# Helical recognition of a TerB family protein

A phenylalanine on one of the target's helices lies amid methionines and leucines, forming a nonpolar patch with polar residues along its rim. The target is a TerB family tellurite resistance protein from Bacteroidota, and the binder is a helical minibinder of 73 residues.

Target sequence: MMWDILTQDEKNKVLLKLLVHISKADLILKEGELAYLLHICRNLGLDPELIRTYMLQKDENIHEILPQTEQDRMNILFHLLFTMKSDHEIHPYEENLIFSLSFKLGFSEEITRNFIQLMKEHTSDGMPLNGMLEIVRKHNN

Starting binder: MIKLDWDNYDENWDMLEGYKGEFEEVKEEVKELIEENKGNERLVSMLKGFLQFIKEQEEEVEDLEEELEEARQ

Computed backbone of the complex, before any changes:
């Protein structure tokens, strides 16, 4: 998939589709996961009916949805992190989905945990861009 | 996602200006790190992904500024 040529709206839909795909793989629709997906739809300006649409679509291999380059995979991870940061507290359901997607993107548990912890500790309205850069700079993989 | 607060119209301009300053500062730092680390292919790829994300957020700010200006009439 050619992530870098997508519009922002198209990227938002891909992100939601990835999150729904991961939620489907559990074969259990948990109330917390649905509430998080609805929250994501609101934050991204997406129609919540898309959750149902993506849940009903044929099962695709997630690797067919993911971009191939490390650059694009890193870009998706930042979109995910900022989507979860665009609101208040990070819930355990969000953490589980973030770990699952981050792992499929090819990132280690350590770097992912550092990003999640950074987002939890960041209390200002801005983006913790300097902290994120330091995490990337210090972790070789 | 950067979001406008329509209940506080004028404050959005200060918020967006703050983002633009932060993006410029961090973007320059990332470019320097890419140049300094050319031999580390994976790190450079990750830094380029971060740089691309920052540039996309700059574009989003420009779009939001247009939206604010249109609402001002």
């Amino acid at each position: 998939m050619m992530w870098d040529i997508l519009t922002q709206d198209e990227k938002n839909k891909v992100l939601l589709k990835l999150l729904v795909h991961i939620s489907k793989a559990d074969l259990i629709l948990k109330e917390g996961e649905l509430a998080y997906l609805l929250h994501i739809c609101r934050n991204l300006g997406l129609d919540p009916e898309l959750i149902r649409t993506y849940m009903l679509q044929k099962d695709e291999n997630i690797h067919e949805i993911l971009p191939q380059t490390e650059q694009d995979r890193m870009n998706i991870l930042f979109h995910l992190l900022f989507t979860m940061k665009s609101d208040h507290e990070i819930h355990p359901y969000e953490e589980n989905l973030i770990f699952s997607l981050s792992f499929k993107l090819g990132f280690s548990e350590e770097i992912t945990r550092n990003f999640i912890q950074l987002m939890k500790e960041h209390t200002s309205d801005g983006m913790p861009l300097n902290g994120m850069l330091e995490i990337v700079r210090k972790h070789n993989n | 996602m950067i979001k406008l607060d329509w209940d506080n119209y004028d404050e959005n301009w200060d918020m967006l200006e703050g983002y633009k300053g932060e993006f410029e500062e961090v973007k320059e730092e990332v470019k320097e790190l890419i140049e300094e680390n050319k031999g580390n292919e994976r790190l450079v790829s990750m830094l380029k992904g971060f740089l691309q994300f920052i540039k996309e957020q700059e574009e989003e700010v420009e779009d939001l500024e247009e939206e604010l200006e249109e609402a001002r009439q």

The structures are predictions, and every verdict on binding is computed from them rather than measured.

The binder's second helix runs across that phenylalanine, the target's Phe78, while its first helix covers the target's Met127, Leu129 and Leu133. Each candidate carries a pair of binder substitutions and is compared with the template, the best design up to that point.

## The polar rim and the first helix

The first candidate is p.Lys3Arg/p.Arg42Ser. The binder's Lys3 grazes the target's Arg42 and Asn43, while the binder's own Arg42 forms a salt bridge with target Glu70 and hydrogen bonds to Asn141 and the Gly106 backbone. Predicted binding is essentially unchanged, and the template stays. Arg3 remains peripheral and Ser42 hydrogen-bonds to Glu70, suggesting that this salt bridge is dispensable.

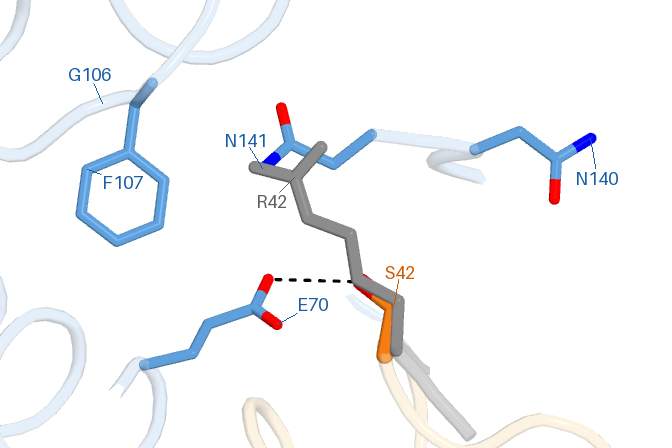
The p.Arg42Ser site, with the old side chain gray, the new one orange, and target residues including Glu70, Gly106 and Asn141 blue. In every panel, a dashed line is a polar contact in that particular model; the text goes by what most predictions agree on, which may be fewer bonds.

In p.Lys3Ala/p.Phe23Trp, the same lysine changes along with Phe23, which rests against the target's Met127 and Leu129. This candidate is expected to be a weaker binder. Ala3 has no lasting contact, and Trp23 keeps only Leu129. The larger ring may fit poorly, although either substitution could be responsible.

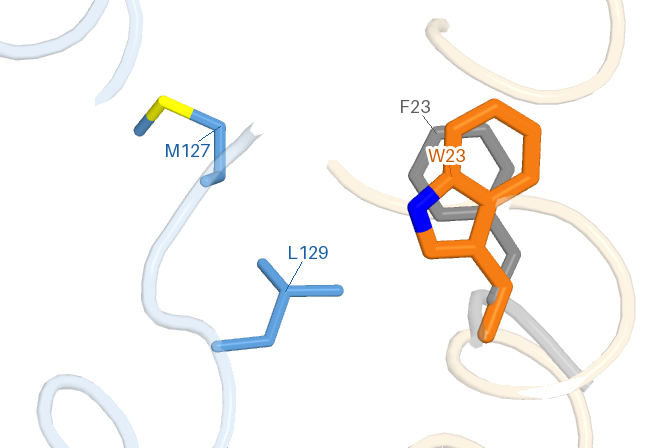
The p.Phe23Trp substitution beside target Met127 and Leu129.

## The nonpolar patch and its borders

The pair p.Phe50Leu/p.Gln57Met alters the second helix, where Phe50 contacts the target's Phe78, Leu129, Met132 and Leu133, and Gln57 lies against its Met127. The modelled interface improves, and this candidate becomes the template. Leu50 retains Phe78 and Leu133, while Met57 touches both Met127 and Phe82. The binder's Phe53 also reaches Met127. A smaller residue at 50 may let the helix settle, and methionine plausibly suits these nonpolar neighbours better than an amide, but the contributions cannot be separated.

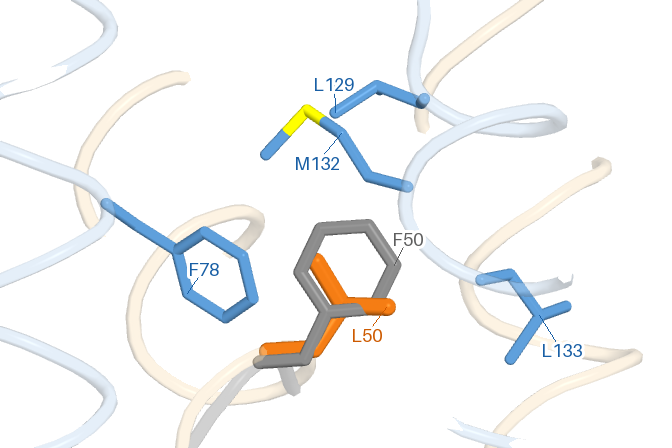
The p.Phe50Leu substitution among target Phe78, Leu129, Met132 and Leu133.

With p.Met1Tyr/p.Lys48Val, the residues replaced are Met1, which touches the target's Leu44, and Lys48, which touches its Gln71. Predicted binding is reduced. Val48 still meets Gln71, but Tyr1 moves to the target's His79, Phe82 and Met127, hydrogen-bonding to the histidine. The binder's Phe53 loses Met127 and its Met57 loses Phe82, so the tyrosine may be competing for surface already in use.

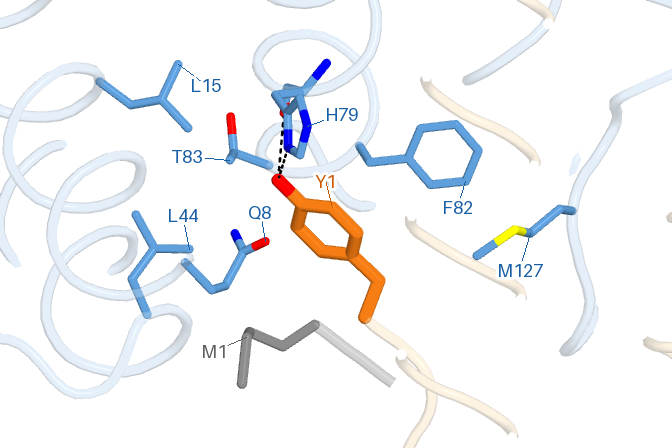
The p.Met1Tyr substitution with target Leu44, His79, Phe82 and Met127.

Next, p.Met1Ala/p.Phe53Ala replaces Met1, beside target Leu44, and Phe53, which spans the target's Phe78, His79, Phe82, Met127, Leu129 and Met132. The candidate is predicted to bind more weakly. Ala1 only brushes the target, and Ala53 keeps just Phe78 and Phe82. Lost nonpolar coverage at 53 is a likely cause, though the terminal change may contribute.

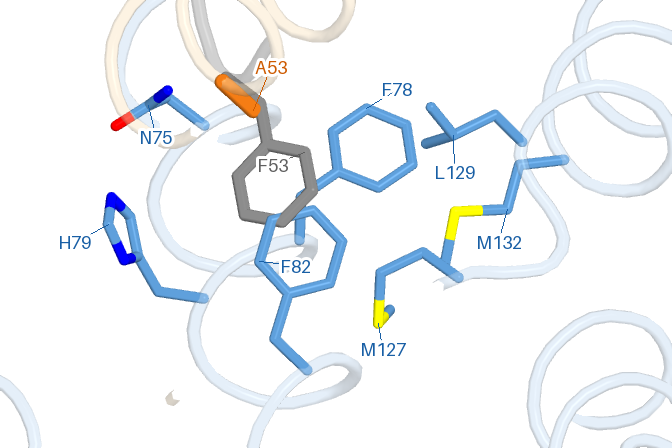
The p.Phe53Ala substitution facing target Phe78, His79, Phe82 and Met127.

In p.Glu22Asn/p.Gly49Ala, the outgoing Glu22 lies against the target's Leu129, and Gly49 makes a backbone hydrogen bond to its Asn75. The result is expected to be a stronger binder and takes over as the template. Asn22 only skims Leu129 and Asn130. Ala49 keeps the hydrogen bond and nestles against the target's Gln71, Met74, Asn75 and Phe78. Its methyl group probably fills a small hollow, and alanine favors a helix more than glycine does. Removing a charge beside Leu129 may also help.

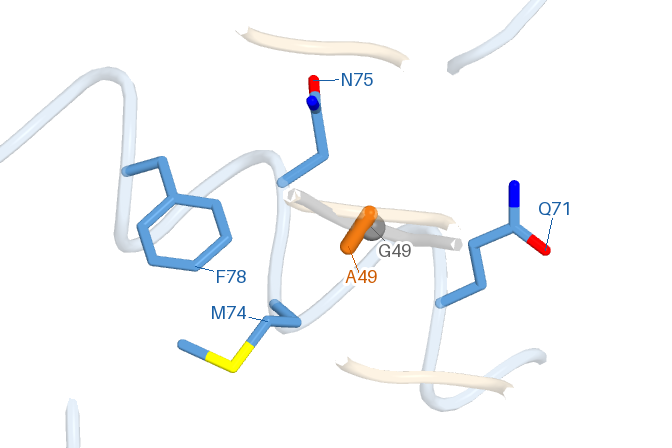
The p.Gly49Ala substitution next to target Gln71, Met74, Asn75 and Phe78.

## Polar contacts of the second helix

The candidate p.Lys31Arg/p.Gln52Met changes Lys31, which has no persistent target contact, and Gln52, which hydrogen-bonds to the target's Gln71. The modelled interface deteriorates. Arg31 also stays clear of the target, while Met52 rests on its Asn75 without replacing the hydrogen bond, the likelier source of the decline. The binder's Lys3 and Met15 also lose contacts, with target Arg42 and Asn43 and with Asp125, respectively.

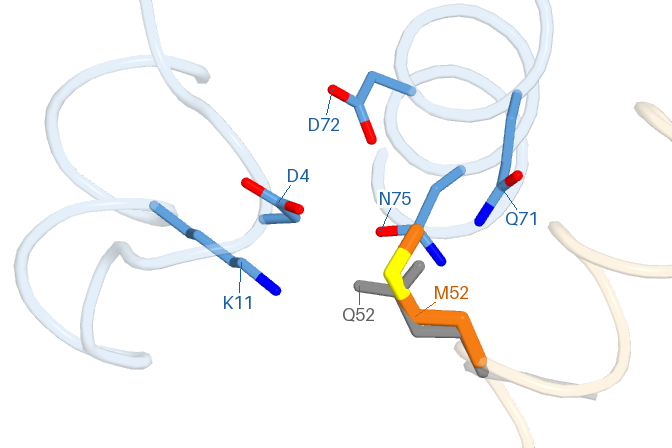
The p.Gln52Met substitution near target Gln71 and Asn75.

Both side chains shorten in p.Val30Ala/p.Glu56Asp. Val30 touches the target's Leu133, and Glu56 forms a salt bridge with its Lys11 and a hydrogen bond with His79. Predicted binding holds about level, leaving the template in place. Ala30 scarcely reaches Leu133, but Asp56 preserves both polar interactions, so either acid seems to serve. The same Lys3 and Met15 contacts disappear here too, suggesting that they matter little.

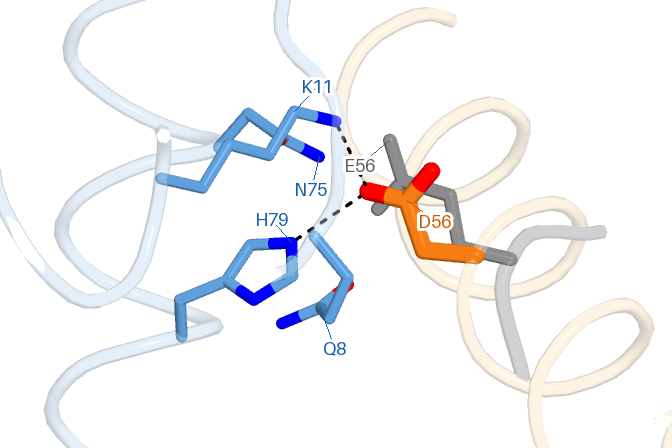
The p.Glu56Asp substitution with target Lys11 and His79.

## The amino terminus and the nonpolar face

In p.Met1Phe/p.Leu47Gly, Met1 starts against the target's Leu44 and Leu47 against its Val136. This candidate is predicted to bind far more weakly. Phe1 shifts to the target's His79 and Phe82, and Gly47 hardly meets Val136. Glycine probably leaves a gap and loosens the helix, while the relocated terminus may add to the cost.

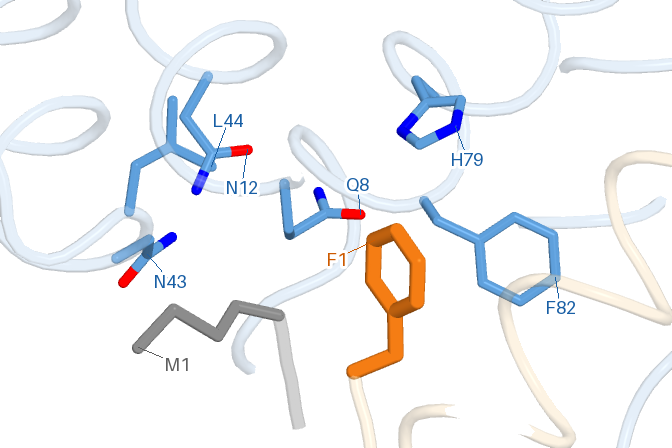
The p.Met1Phe substitution with target Leu44, His79 and Phe82.

Tyrosine enters at both sites in p.Asn22Tyr/p.Phe53Tyr. Asn22 skims the target's Leu129 and Asn130, and Phe53 now contacts its Phe78, His79, Phe82, Met127 and Met132. Predicted binding is sharply reduced. Tyr22 gains hydrogen bonds to the backbone of Met127 and Leu129. Tyr53 keeps Phe78 and Phe82 and reaches Leu129, but loses His79 and both methionines. Its hydroxyl may be costly to bury where it finds no hydrogen-bond partner on the target.

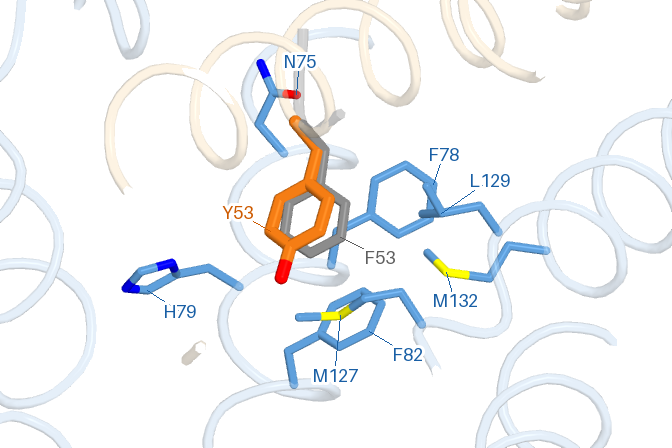
The p.Phe53Tyr substitution among target Phe78, Phe82, Leu129 and Met132.

The pair p.Ile2Leu/p.Leu33Ala replaces Ile2, beside the target's Phe82, and Leu33, beside its Leu133 and Arg137. The modelled interface neither improves nor deteriorates appreciably, and the template is retained. Leu2 keeps Phe82, while Ala33 makes only glancing contact with Arg137. A new salt bridge from the binder's Glu36 to that arginine may offset the lost packing.

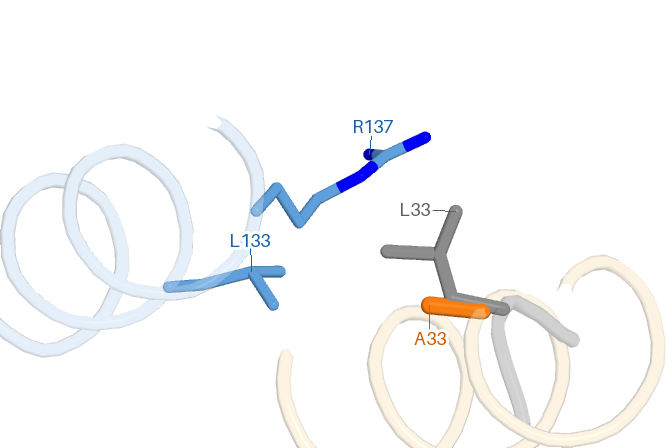
The p.Leu33Ala substitution beside target Leu133 and Arg137.

With p.Leu47Ile/p.Glu60Phe, the changes fall on Leu47, against target Val136, and Glu60, at the fringe of target Phe82. A weaker binder is expected. Ile47 touches the target's Leu133 instead of Val136, and Phe60 finds no stable partner. Branching close to the backbone may steer isoleucine away from leucine's position, while the new ring brings no evident compensation.

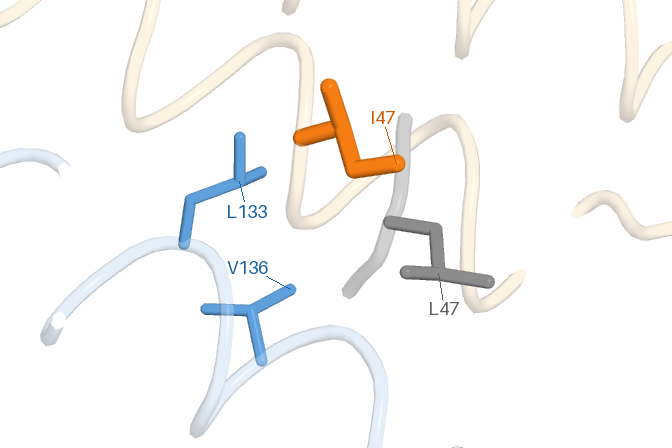
The p.Leu47Ile substitution with target Leu133 and Val136.

## Along the second helix and its flanks

In p.Ala49Glu/p.Met57Trp, Ala49 starts against the target's Gln71, Met74, Asn75 and Phe78, and Met57 against its Met127 and Leu129. Predicted binding is greatly reduced. The binder cannot be placed reliably on the target, so no new contacts can be assigned. A charged side chain would plausibly be hard to accommodate in the space around alanine, but the bulky tryptophan could also disrupt the fit.

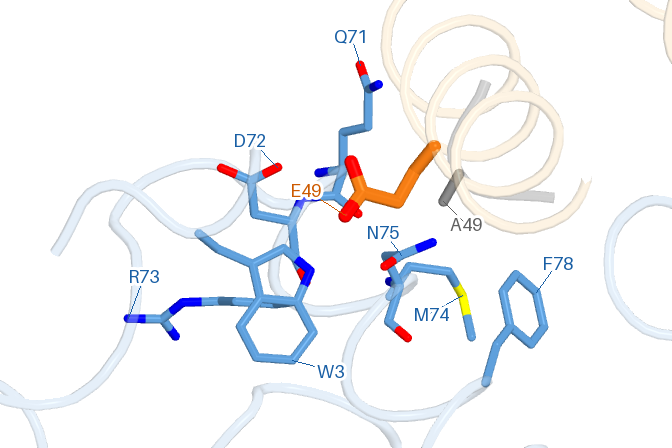
The p.Ala49Glu variant overlaid on the template's pose, near target Gln71, Met74, Asn75 and Phe78.

The candidate p.Lys3Tyr/p.Val26Gln replaces Lys3, hydrogen-bonded to the backbone of target Arg42 and Asn43, and Val26, which touches target Leu129. It is predicted to bind more weakly. Tyr3 lies along the target's Asn43, Thr83 and Ser86, bonding to the Thr83 backbone. Gln26 still meets Leu129, but the binder's Phe23 loses that residue and its Val30 loses Leu133. A polar amide may unsettle this nonpolar strip.

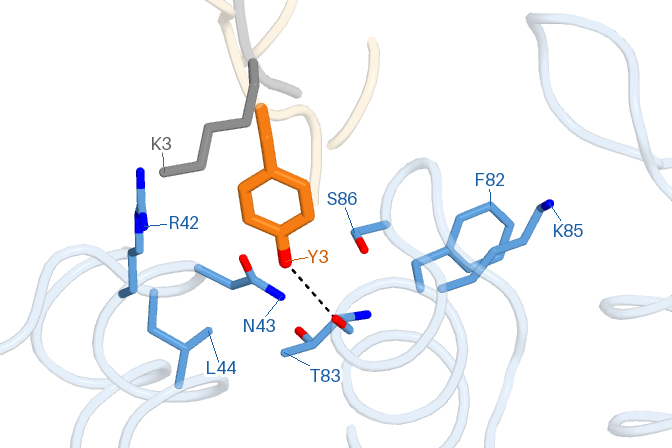
The p.Lys3Tyr substitution near target Arg42, Asn43, Thr83 and Ser86.

Both side chains grow in p.Val26Ile/p.Leu50Tyr, where Val26 contacts the target's Leu129 and Leu50 its Phe78 and Leu133. The modelled interface deteriorates. Ile26 extends to the target's Asn130 and Leu133, and Tyr50 adds Met132 and a hydrogen bond to the Leu129 backbone. These gains do not explain the result, though a preference for leucine over a ring at 50 would agree with the earlier replacement of phenylalanine.

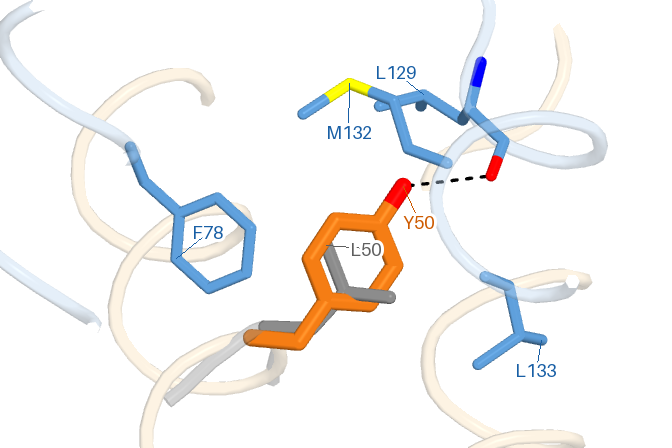
The p.Leu50Tyr substitution among target Phe78, Leu129, Met132 and Leu133.

The pair p.Asn22Ser/p.Phe53Leu changes Asn22, at the edge of target Leu129 and Asn130, and Phe53, set against target Phe78, His79, Phe82 and the methionines at 127 and 132. Predicted binding is about the same, so the template stands. Ser22 stays marginal, and Leu53 retains Phe78, Phe82 and Met132. Position 53 appears to need nonpolar bulk more than an aromatic ring.

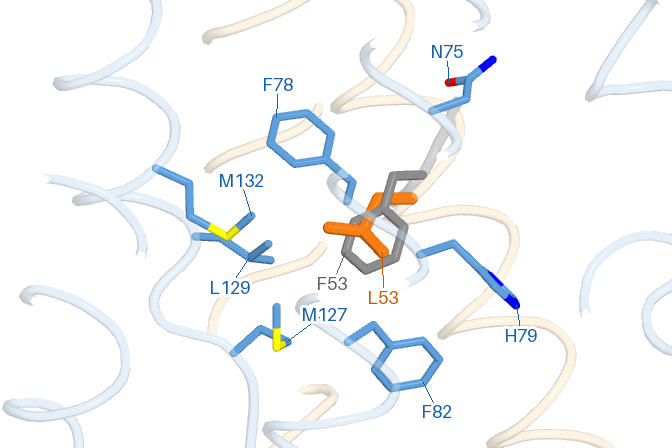
The p.Phe53Leu substitution facing target Phe78, Phe82 and Met132.

In p.Ser45Ala/p.Phe53Tyr, Ser45, which touches the target's Gln71, changes together with the same phenylalanine over target Phe78 and Phe82. This candidate is expected to be a much weaker binder. Ala45 contacts the target's Glu70 and Gln71, while Tyr53 again reaches Leu129 and loses His79 and Met132. Both candidates containing Tyr53 fall steeply with different accompanying substitutions, which strengthens the inference that the hydroxyl is responsible.

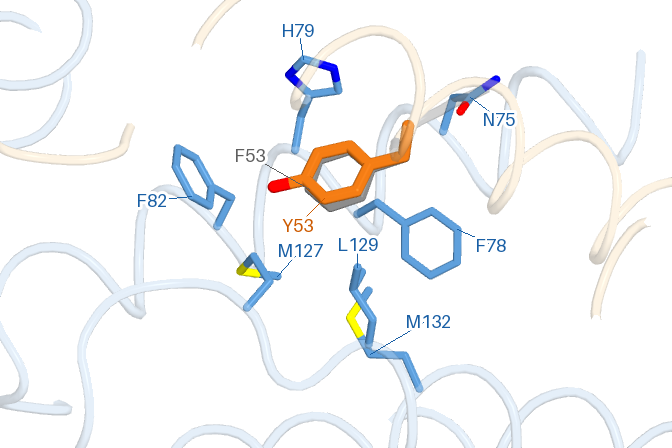
The p.Phe53Tyr substitution with target Phe78, His79, Leu129 and Met132.

The substitutions p.Asn22Glu/p.Leu47Tyr restore the starting glutamate in place of Asn22, which skims target Leu129, and replace Leu47, against target Val136. Predicted binding is reduced. Glu22 lies on Leu129 again, and Tyr47 spreads over the target's Leu133, Val136 and Arg137. The ring may be too large for the site, or the returning charge may be unfavorable beside a leucine.

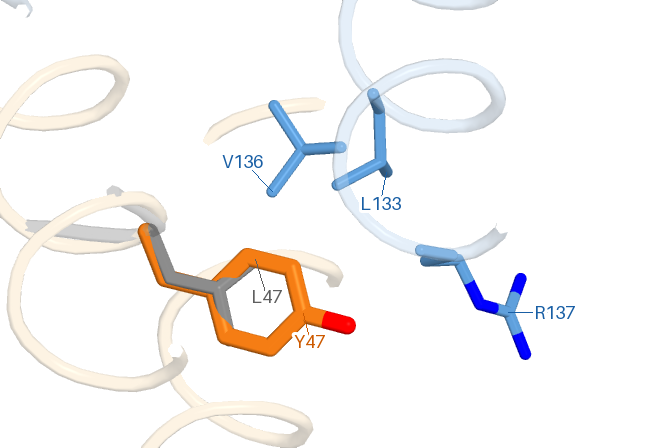
The p.Leu47Tyr substitution beside target Leu133, Val136 and Arg137.

## The interface as a whole

The best design carries p.Glu22Asn/p.Gly49Ala/p.Phe50Leu/p.Gln57Met. It is predicted to bind far more tightly than the starting binder, and its interface is modelled with confidence.

Final binder: MIKLDWDNYDENWDMLEGYKGNFEEVKEEVKELIEENKGNERLVSMLKALLQFIKEMEEEVEDLEEELEEARQ

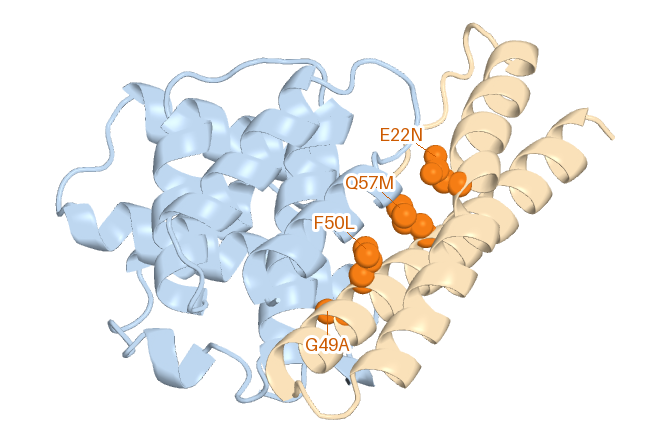
The whole final complex, with the target pale blue, the binder pale orange, and side chains that differ from the start as orange spheres.

The predictions favor a second helix whose nonpolar side chains match the space around the target's Phe78, although paired substitutions make each individual preference an inference. On the binder, that means alanine at 49, leucine at 50, phenylalanine or leucine at 53, leucine at 47 against target Val136, and methionine at 57 against target Met127 and Leu129.

At the rim, they favor Gln52 bonding to the target's Gln71, and an acid at 56 for its Lys11 and His79. The first helix fares best with Phe23 and Val26 over target Leu129 and a small, neutral residue at 22, while binder positions 30, 33 and 42 accept shorter side chains.

The clearest feature to avoid is tyrosine at 53. The predictions also disfavor candidates with glycine at 47, tyrosine at 47 or 50, an aromatic residue at 1, or glutamate at 49 combined with tryptophan at 57. On this surface, they favor a close nonpolar fit over added bulk or extra hydrogen bonds.